Mutating an antibody against a Telluria ATPase domain protein

The target is a histidine kinase/HSP90-like ATPase domain-containing protein from the Telluria group.

Target sequence: MKDRETDLIIQLASNLVNAIRKLEPQFESAFYRFFVEDYQLESCSSYTVPGDVFIVSALDQDEFFVSMNDICLELMQEMEKSPGLLLITVHKNFDYKIEFEYENMNKWNISLLDGGIGIPTE

Starting antibody Fv, with heavy (HC) and light (LC) chains each numbered sequentially: VH: QVQLQQSGAELAKPGASVNLSCKASGYTDGVYAMHWVKQRPGQGLEWIGYIVEQFGFPSYNQQFKDKATLTADKSSSTAYMQLSRLTYEDSSVYYCARDSFPYYDDDDDDVVWGTGTTVTVSS VL: DVLMTQIPLSLPVSLGDQASISCRSSQNPRYSSGNTYLEWYLQKPGQSPKLLIYKASNRYSGVPDRFSGSGSGTDFTLKISRVEAEDLGVYYCFQNYRSKNTFGSGTKLEIK

Predicted complex (target, then binder):
Amino acid sequence: MKDRETDLIIQLASNLVNAIRKLEPQFESAFYRFFVEDYQLESCSSYTVPGDVFIVSALDQDEFFVSMNDICLELMQEMEKSPGLLLITVHKNFDYKIEFEYENMNKWNISLLDGGIGIPTE
Amino acid sequence: QVQLQQSGAELAKPGASVNLSCKASGYTDGVYAMHWVKQRPGQGLEWIGYIVEQFGFPSYNQQFKDKATLTADKSSSTAYMQLSRLTYEDSSVYYCARDSFPYYDDDDDDVVWGTGTTVTVSS
Amino acid sequence: DVLMTQIPLSLPVSLGDQASISCRSSQNPRYSSGNTYLEWYLQKPGQSPKLLIYKASNRYSGVPDRFSGSGSGTDFTLKISRVEAEDLGVYYCFQNYRSKNTFGSGTKLEIK
């Protein structure tokens, strides 16, 4: 992985940890799902605590989503991939994982609607 | 309130290396960037790079990538900068500065500067 | 590499004057969101720099409202509506863009 891409991934993980810790200092895992196609984007975020899951409010946390989307767009441009989907996962111990999907754009849905469990799904 | 304590003045000969440290007191559990900045006597500020302390990942100004090495010890809340192959042009005050990585928000005072460490390179 | 050019290099003023300091970036530091992570710092003699303005136009906590930042594209301005003695020193713009962080050359605000 190129140094620039690694720097952007660390920015994403750092921003996600910081934003979620302000909402819930005792979170276990946090997720950010980002989709881009032709300069249209969709994003969603959630976090877990023991026994529960919370969707991050885009209305209340607009600066977080704006900042994350800027970094996600830059990363996807560096990788020269569109349309594309990414998922970043962080844990309270600072472990992180980033995953990319370019074929199934329905992957990793984060929703509590229609029987959703609020964490990324296949 | 976070305060940054920088290591003491360094006197070194050309060709040597020095190690500078920057310790944060009043640590919080967030992820922060520790920046390093050079200022030669009577000159402006030059950004050297930063390290994300919790991940131990540095990013450098290209002009300094062969001069400076940034590391961190998160257990002691201390960031380090090694300056290698010193020349007279490396004689400067070196500041550390800590901010909320990667972007500011309005909720906290996230920007803190150290008082600087003077490095003097002399024969 | 990104260059940040400040004008003027030295700005002599009388107390109570309005002051205007310009900073030009060699490339547009605006993210697709519209955000520009451009900052203004003041360094007084013998002190560390202090943050005044972030995101081009937002005053940092505790900064008097006589300081205002503006700009777009590649051109940014710091204004001081009524210069006070405590405002004297060297002003730097600073750009954070795609991890290519750069200080401007500095503008010395001094009594004429």

Every structure and binding effect here is a computed prediction, not an experimental finding.

Are proline in place of HC Ser59 and asparagine in place of LC Ser99 deleterious together? Ser59 grazes target Asp7, while Ser99 hydrogen-bonds to Asp7 and Gln11.

Result: Yes, predicted binding is far weaker. No reliable pose emerges, so the cause is unclear. The starting design remains the current lead, the base for each variant until one beats it.

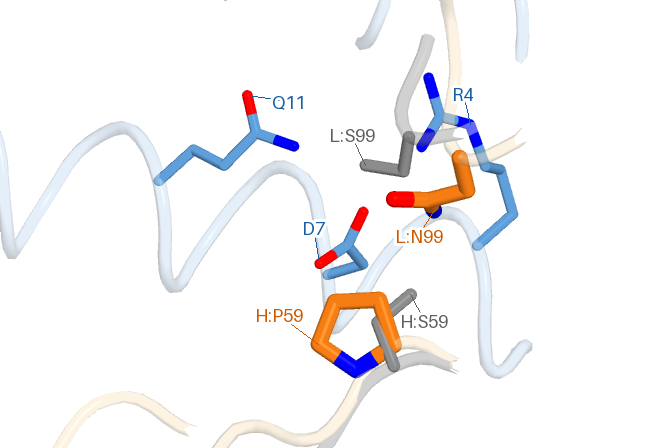
LC Asn99 and HC Pro59 overlaid near target Arg4, Asp7 and Gln11, with old side chains gray, new ones orange and target residues blue. The close-ups each come from a single predicted structure, whose polar contacts are dashed; the text follows the consensus of the predictions, so the two can differ.

How does a variant bind with threonine in place of HC Asp29 and histidine in place of HC Tyr103? Asp29 forms a salt bridge with target Arg21; Tyr103 brushes Asn15 and Ser67.

Result: Far more weakly, the model predicts. Removing the charge pair may contribute, but there is no trustworthy pose to check.

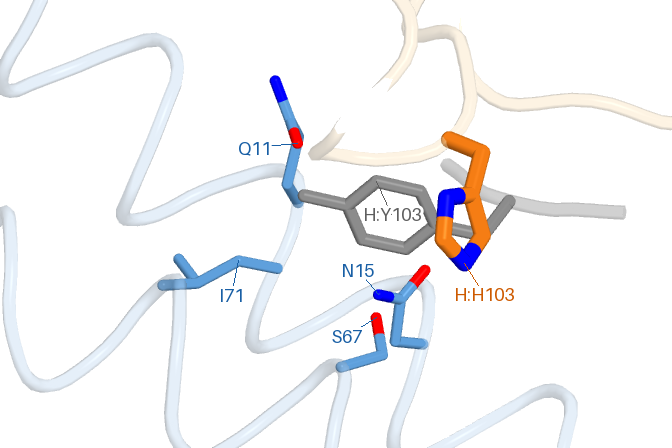
Histidine replacing HC Tyr103, with target Gln11, Asn15, Ser67 and Ile71.

True or false: glycines in place of HC Gln54 and Pro102, with phenylalanine in place of LC Tyr37, change binding very little? The originals touch target Phe94, Asn15 and, faintly, Ser67 and Asp70, respectively.

Result: False; predicted binding deteriorates sharply. Two glycines could loosen the loops, but the pose is too uncertain to assign blame.

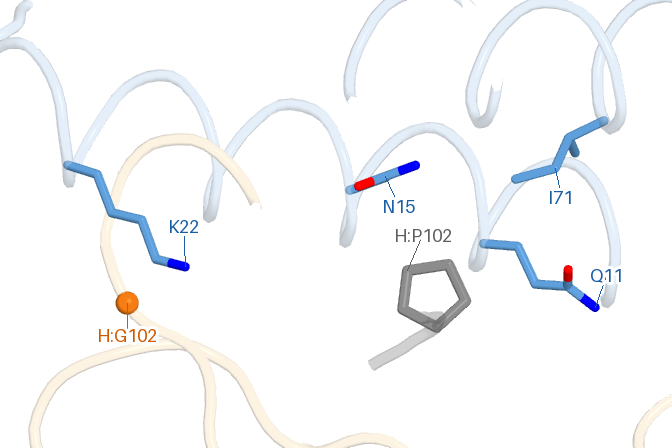
Glycine replacing HC Pro102, overlaid near target Gln11, Asn15 and Lys22.

Would tyrosine in place of HC Phe101 help or hurt? This CDR-H3 ring rests against Gln11 and Ser14 on a target helix.

Result: It is predicted to hurt. Tyr101 makes no lasting contact, and HC Asp106 ends up near the like-charged target Glu63. The added hydroxyl probably fits poorly where a nonpolar side chain sat.

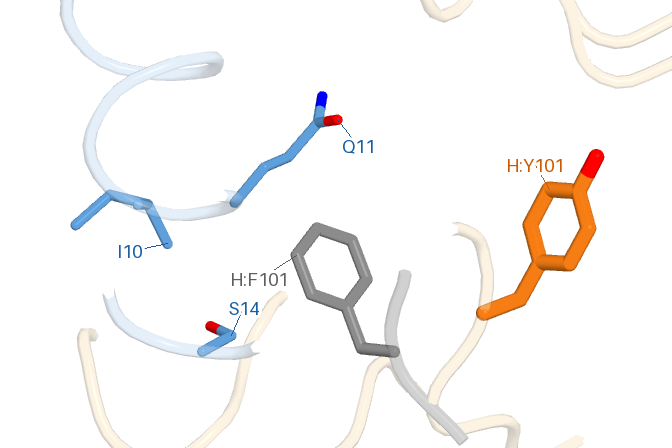
Tyrosine replacing HC Phe101, with target Ile10, Gln11 and Ser14.

Are alanine in place of HC Gly30 and tryptophan in place of HC Phe55 deleterious? Gly30 skims target Asn18 and Arg21; Phe55 nestles among Ile10, Ala13, Ser14, Phe94 and Tyr96.

Result: Yes, severely so in the prediction, with no dependable pose. Tryptophan may overfill that largely hydrophobic patch, though its effect cannot be separated from alanine's.

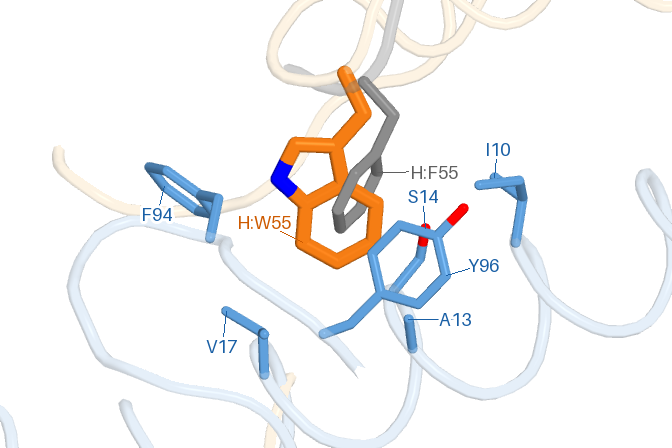
Tryptophan replacing HC Phe55, overlaid near target Ile10, Ala13, Phe94 and Tyr96.

How does a variant bind with leucine in place of HC Gly30, glycine in place of HC Pro102 and arginine in place of LC Asn101? Gly30 lies beside target Asn18 and Arg21, Pro102 leans on Asn15, and Asn101 has no stable contact.

Result: More tightly, by prediction, and it becomes the current lead. Leu30 packs against target Asn18, and Arg101 forms a salt bridge with Asp7. These gains plausibly outweigh the contact lost at Gly102, but no single mutation can take the credit.

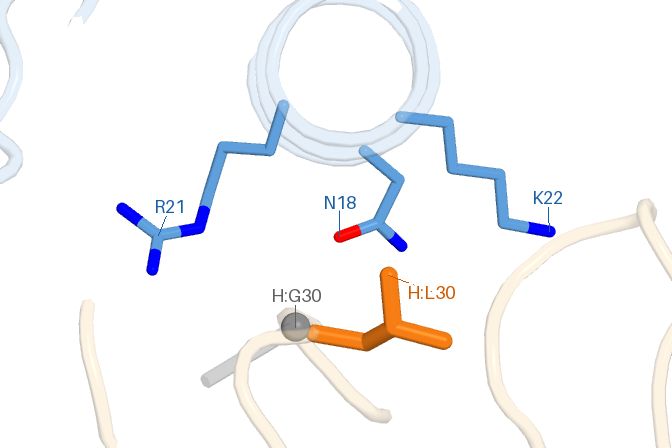
Leucine replacing HC Gly30, with target Asn18, Arg21 and Lys22.

True or false: isoleucine in place of HC Tyr50 and phenylalanine in place of LC Tyr97 make little difference? Tyr50 packs against and hydrogen-bonds to target Asp7; Tyr97 just reaches Glu74.

Result: False; modelled binding deteriorates. Neither replacement holds a contact, and LC Ser99 also loses its bond to Asp7. Which change matters is unresolved.

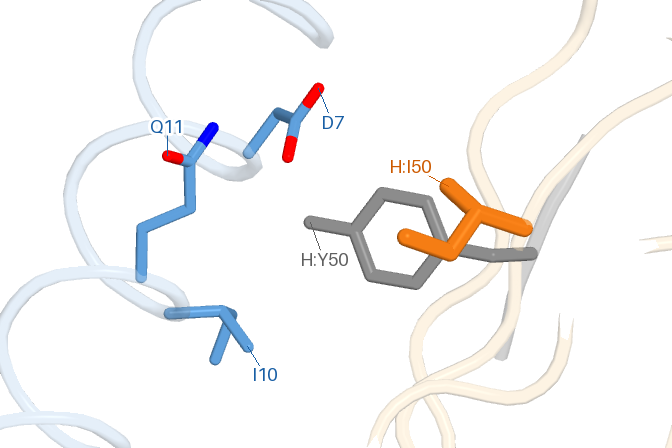
Isoleucine replacing HC Tyr50, with target Asp7, Ile10 and Gln11.

Would isoleucine in place of HC Ser100 and leucine in place of HC Phe101 help or hurt? Ser100 makes a backbone hydrogen bond to target Asn18; Phe101 contacts Gln11 and Ser14.

Result: They are predicted to help, and both carry forward. Leu101 packs on Ser14 and takes over the backbone bond to Asn18, which Ile100 now only grazes. A smaller nonpolar side chain may seat the loop better, although the pair is only tested together.

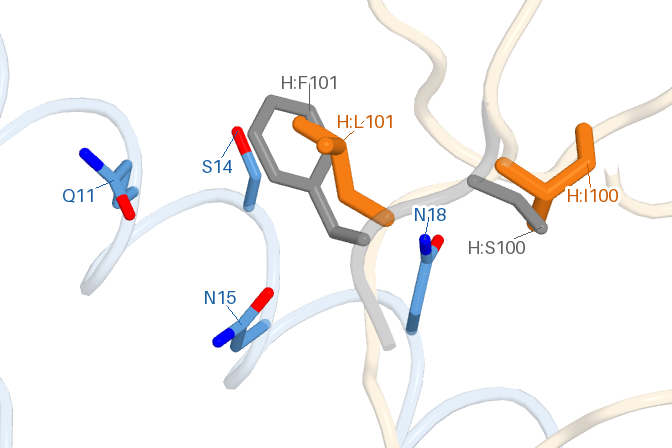
HC Ile100 and Leu101, with target Gln11, Ser14, Asn15 and Asn18.

Are tyrosine in place of HC Phe57 and isoleucine in place of LC Asn35 deleterious? Phe57 covers target Thr6 and Ile10; Asn35 hydrogen-bonds to Asp70.

Result: No, they are computed to be about neutral, and neither is kept. Tyr57 adds packing on target Asp7 and Ile35 meets Val66. This may offset the loss of the LC Asn35 and Tyr37 bonds to Asp70 and the LC Arg101 salt bridge.

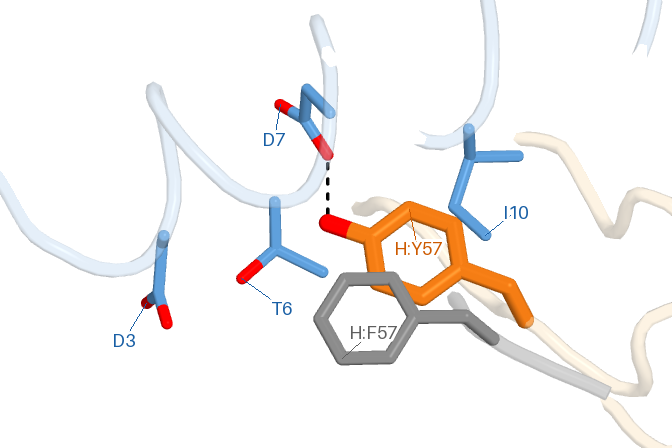
Tyrosine replacing HC Phe57, with target Thr6, Asp7 and Ile10.

How does a variant bind with glycine in place of HC Leu30, phenylalanine in place of HC Asp110 and leucine in place of LC Tyr31? Leu30 lies against target Asn18 and Lys22, Asp110 has no regular contact, and Tyr31 packs on Asp70 and hydrogen-bonds to Glu74.

Result: Much more weakly than the current lead, the model says. Gly30 gives up the packing, Leu31 keeps Asp70 but loses Glu74, and Phe110 adds no contact. Stripping grip from both chains is a plausible cause.

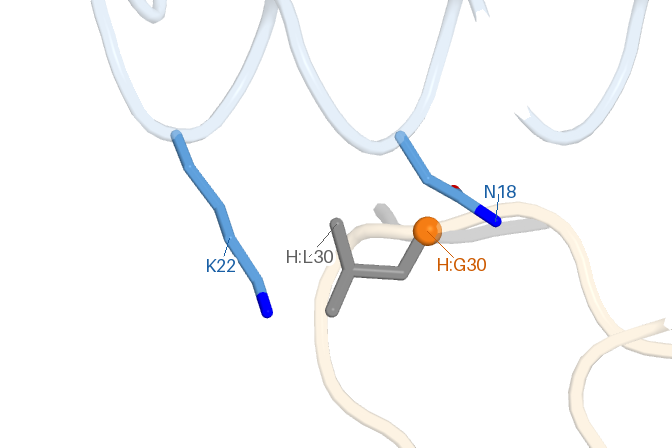
Glycine replacing HC Leu30, with target Asn18 and Lys22.

True or false: lysine in place of LC Asn35 barely alters binding? This CDR-L1 asparagine hydrogen-bonds to target Asp70.

Result: False; predicted binding weakens. Lys35 pairs with target Glu63 and touches Val66, but HC Asp105 loses its salt bridge to Lys22 and HC Phe57 leaves Thr6. The long, charged side chain may shift the fit, costing more than it gains.

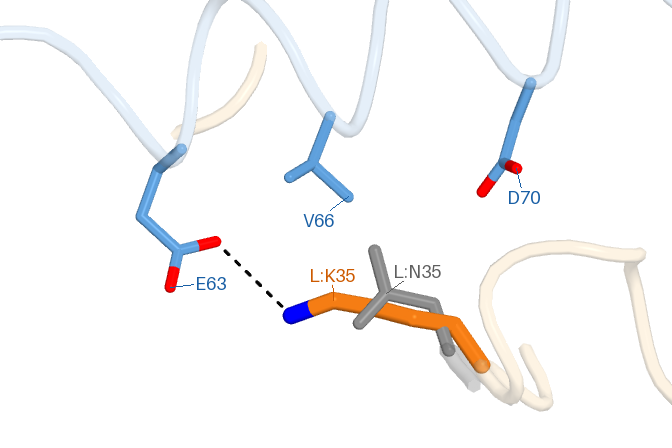
Lysine replacing LC Asn35, with target Glu63, Val66 and Asp70.

Would threonine in place of HC Pro58 help or hurt? This CDR-H2 proline has no consistent contact with the target.

Result: It helps in the model and joins the current lead. Thr58 makes no contact either, while HC Tyr103 gains packing on target Glu63 and LC Ser99 loses its Asp7 bond. The contacts offer no clear explanation; removing proline may let the loop settle differently.

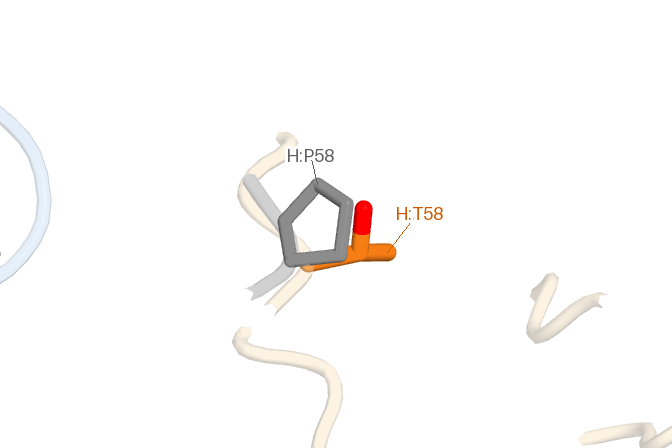
Threonine replacing HC Pro58, with no target residue close enough to draw.

Are asparagine in place of LC Ser33 and leucine in place of LC Ser99 deleterious? Ser33 hydrogen-bonds to target Asp70; Ser99 sits against Arg4 and Asp7.

Result: Yes, they are predicted to be. Asn33 merely brushes target Val66, Leu99 moves to Gln11, and LC Tyr31 loses its Glu74 bond. Larger side chains may disturb spots suited to serine.

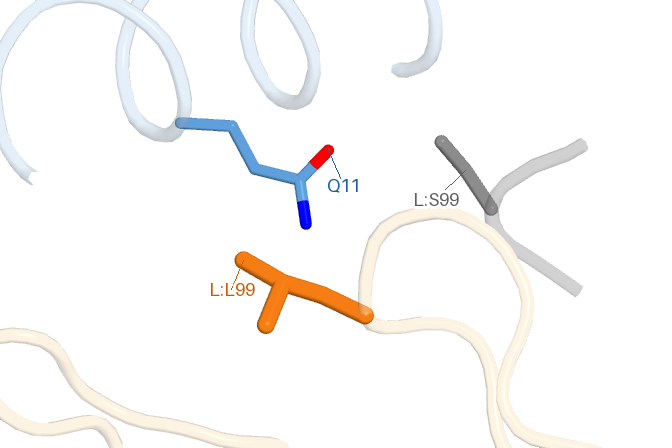
Leucine replacing LC Ser99 near target Gln11, with the earlier binder overlaid.

How does a variant bind with isoleucine in place of HC Val31, arginine in place of HC Leu101 and phenylalanine in place of HC Tyr103? Val31 touches target Ser14, Val17, Asn18 and Phe94; Leu101 meets Ser14 and Asn18; Tyr103 spans Ala19, Lys22, Glu63 and Phe64.

Result: More weakly, by prediction. Ile31 keeps valine's contacts, but Arg101 disengages and Phe103 loses Lys22 and Glu63, as do their salt-bridge partners. Like tyrosine, arginine may be too large and polar for HC position 101.

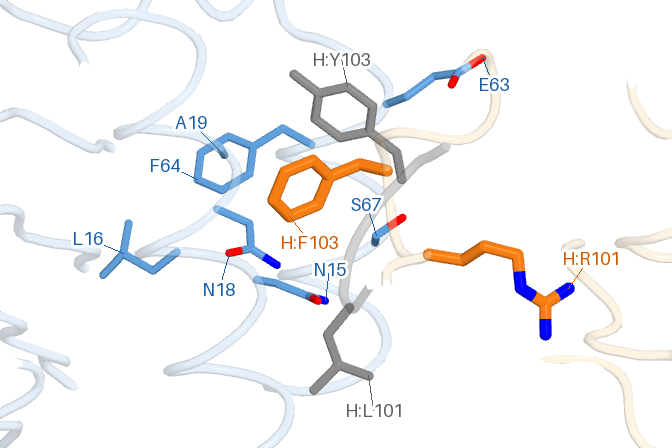
HC Arg101 and Phe103, with target Asn15, Asn18, Ala19, Glu63 and Phe64.

True or false: proline in place of HC Phe57, serine in place of HC Gly102 and lysine in place of LC Arg98 change little? Phe57 covers target Thr6, Asp7 and Ile10, Gly102 skims Asn15, and Arg98 contacts Arg4 and Glu74.

Result: False; computed binding falls steeply. Lys98 preserves arginine's contacts and Ser102 hardly engages. Pro57 retains only Ile10, which HC Phe55 releases, so lost aromatic packing is a likely suspect.

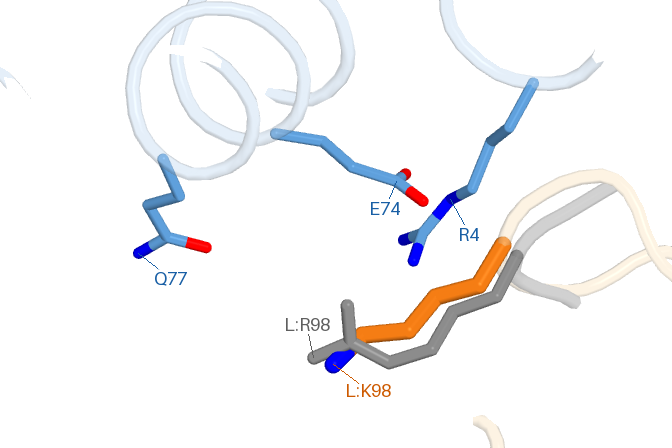
Lysine replacing LC Arg98, with target Arg4, Glu74 and Gln77.

Would leucine in place of HC Tyr50, methionine in place of LC Tyr31 and leucine in place of LC Tyr37 help or hurt? These tyrosines hydrogen-bond to target Asp7 and Gln11, to Glu74, and to Asp70, respectively.

Result: Neither, really, in the prediction, so the current lead stands. Met31 still packs on Asp70 and Glu74, both leucines lose contact, and LC Ser99 regains its Asp7 bond. The tyrosines' hydrogen bonds may add little net stability, since water can satisfy the same partners.

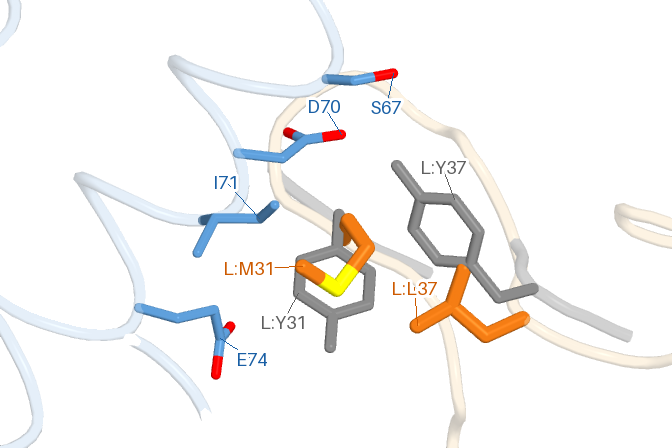
LC Met31 and Leu37, with target Ser67, Asp70, Ile71 and Glu74.

The best design is the Thr58 variant, carrying HC Leu30, Thr58, Ile100, Leu101 and Gly102 with LC Arg101. It is predicted to bind far better than the start, with a confidently modelled interface.

Final sequence: VH: QVQLQQSGAELAKPGASVNLSCKASGYTDLVYAMHWVKQRPGQGLEWIGYIVEQFGFTSYNQQFKDKATLTADKSSSTAYMQLSRLTYEDSSVYYCARDILGYYDDDDDDVVWGTGTTVTVSS VL: DVLMTQIPLSLPVSLGDQASISCRSSQNPRYSSGNTYLEWYLQKPGQSPKLLIYKASNRYSGVPDRFSGSGSGTDFTLKISRVEAEDLGVYYCFQNYRSKRTFGSGTKLEIK

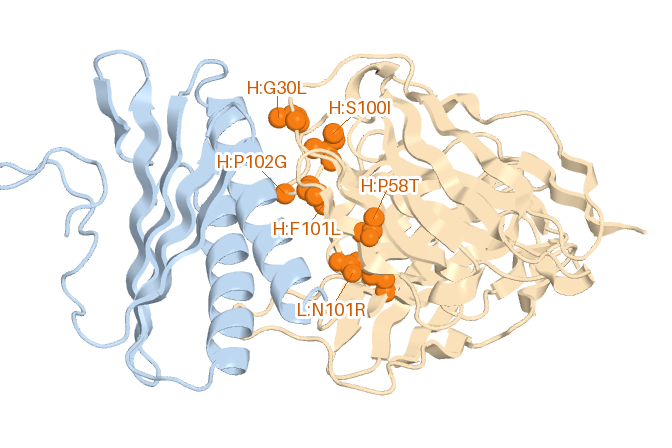
The final complex, target pale blue and antibody pale orange, with mutated side chains as orange spheres.

The predictions favor aromatic rings at HC 55 and 57, around target Ile10 and Phe94, and aliphatic side chains at HC 30, 31 and 101, along Ser14 and Asn18. HC Tyr103 reaches across to Phe64, and threonine beats proline at HC 58. Charges complement the target: HC Asp105 with Lys22, LC Lys55 with Glu63, and LC Arg101 with Asp7. LC 33 and 99 seem best left as serines, while the tyrosine hydrogen bonds around Asp7, Asp70 and Glu74 look more negotiable.

The predictions disfavor large polar residues at HC 101 and lysine at LC 35. Tryptophan at HC 55, proline at HC 57 and a return to glycine at HC 30 also look risky, though each appears only alongside other mutations.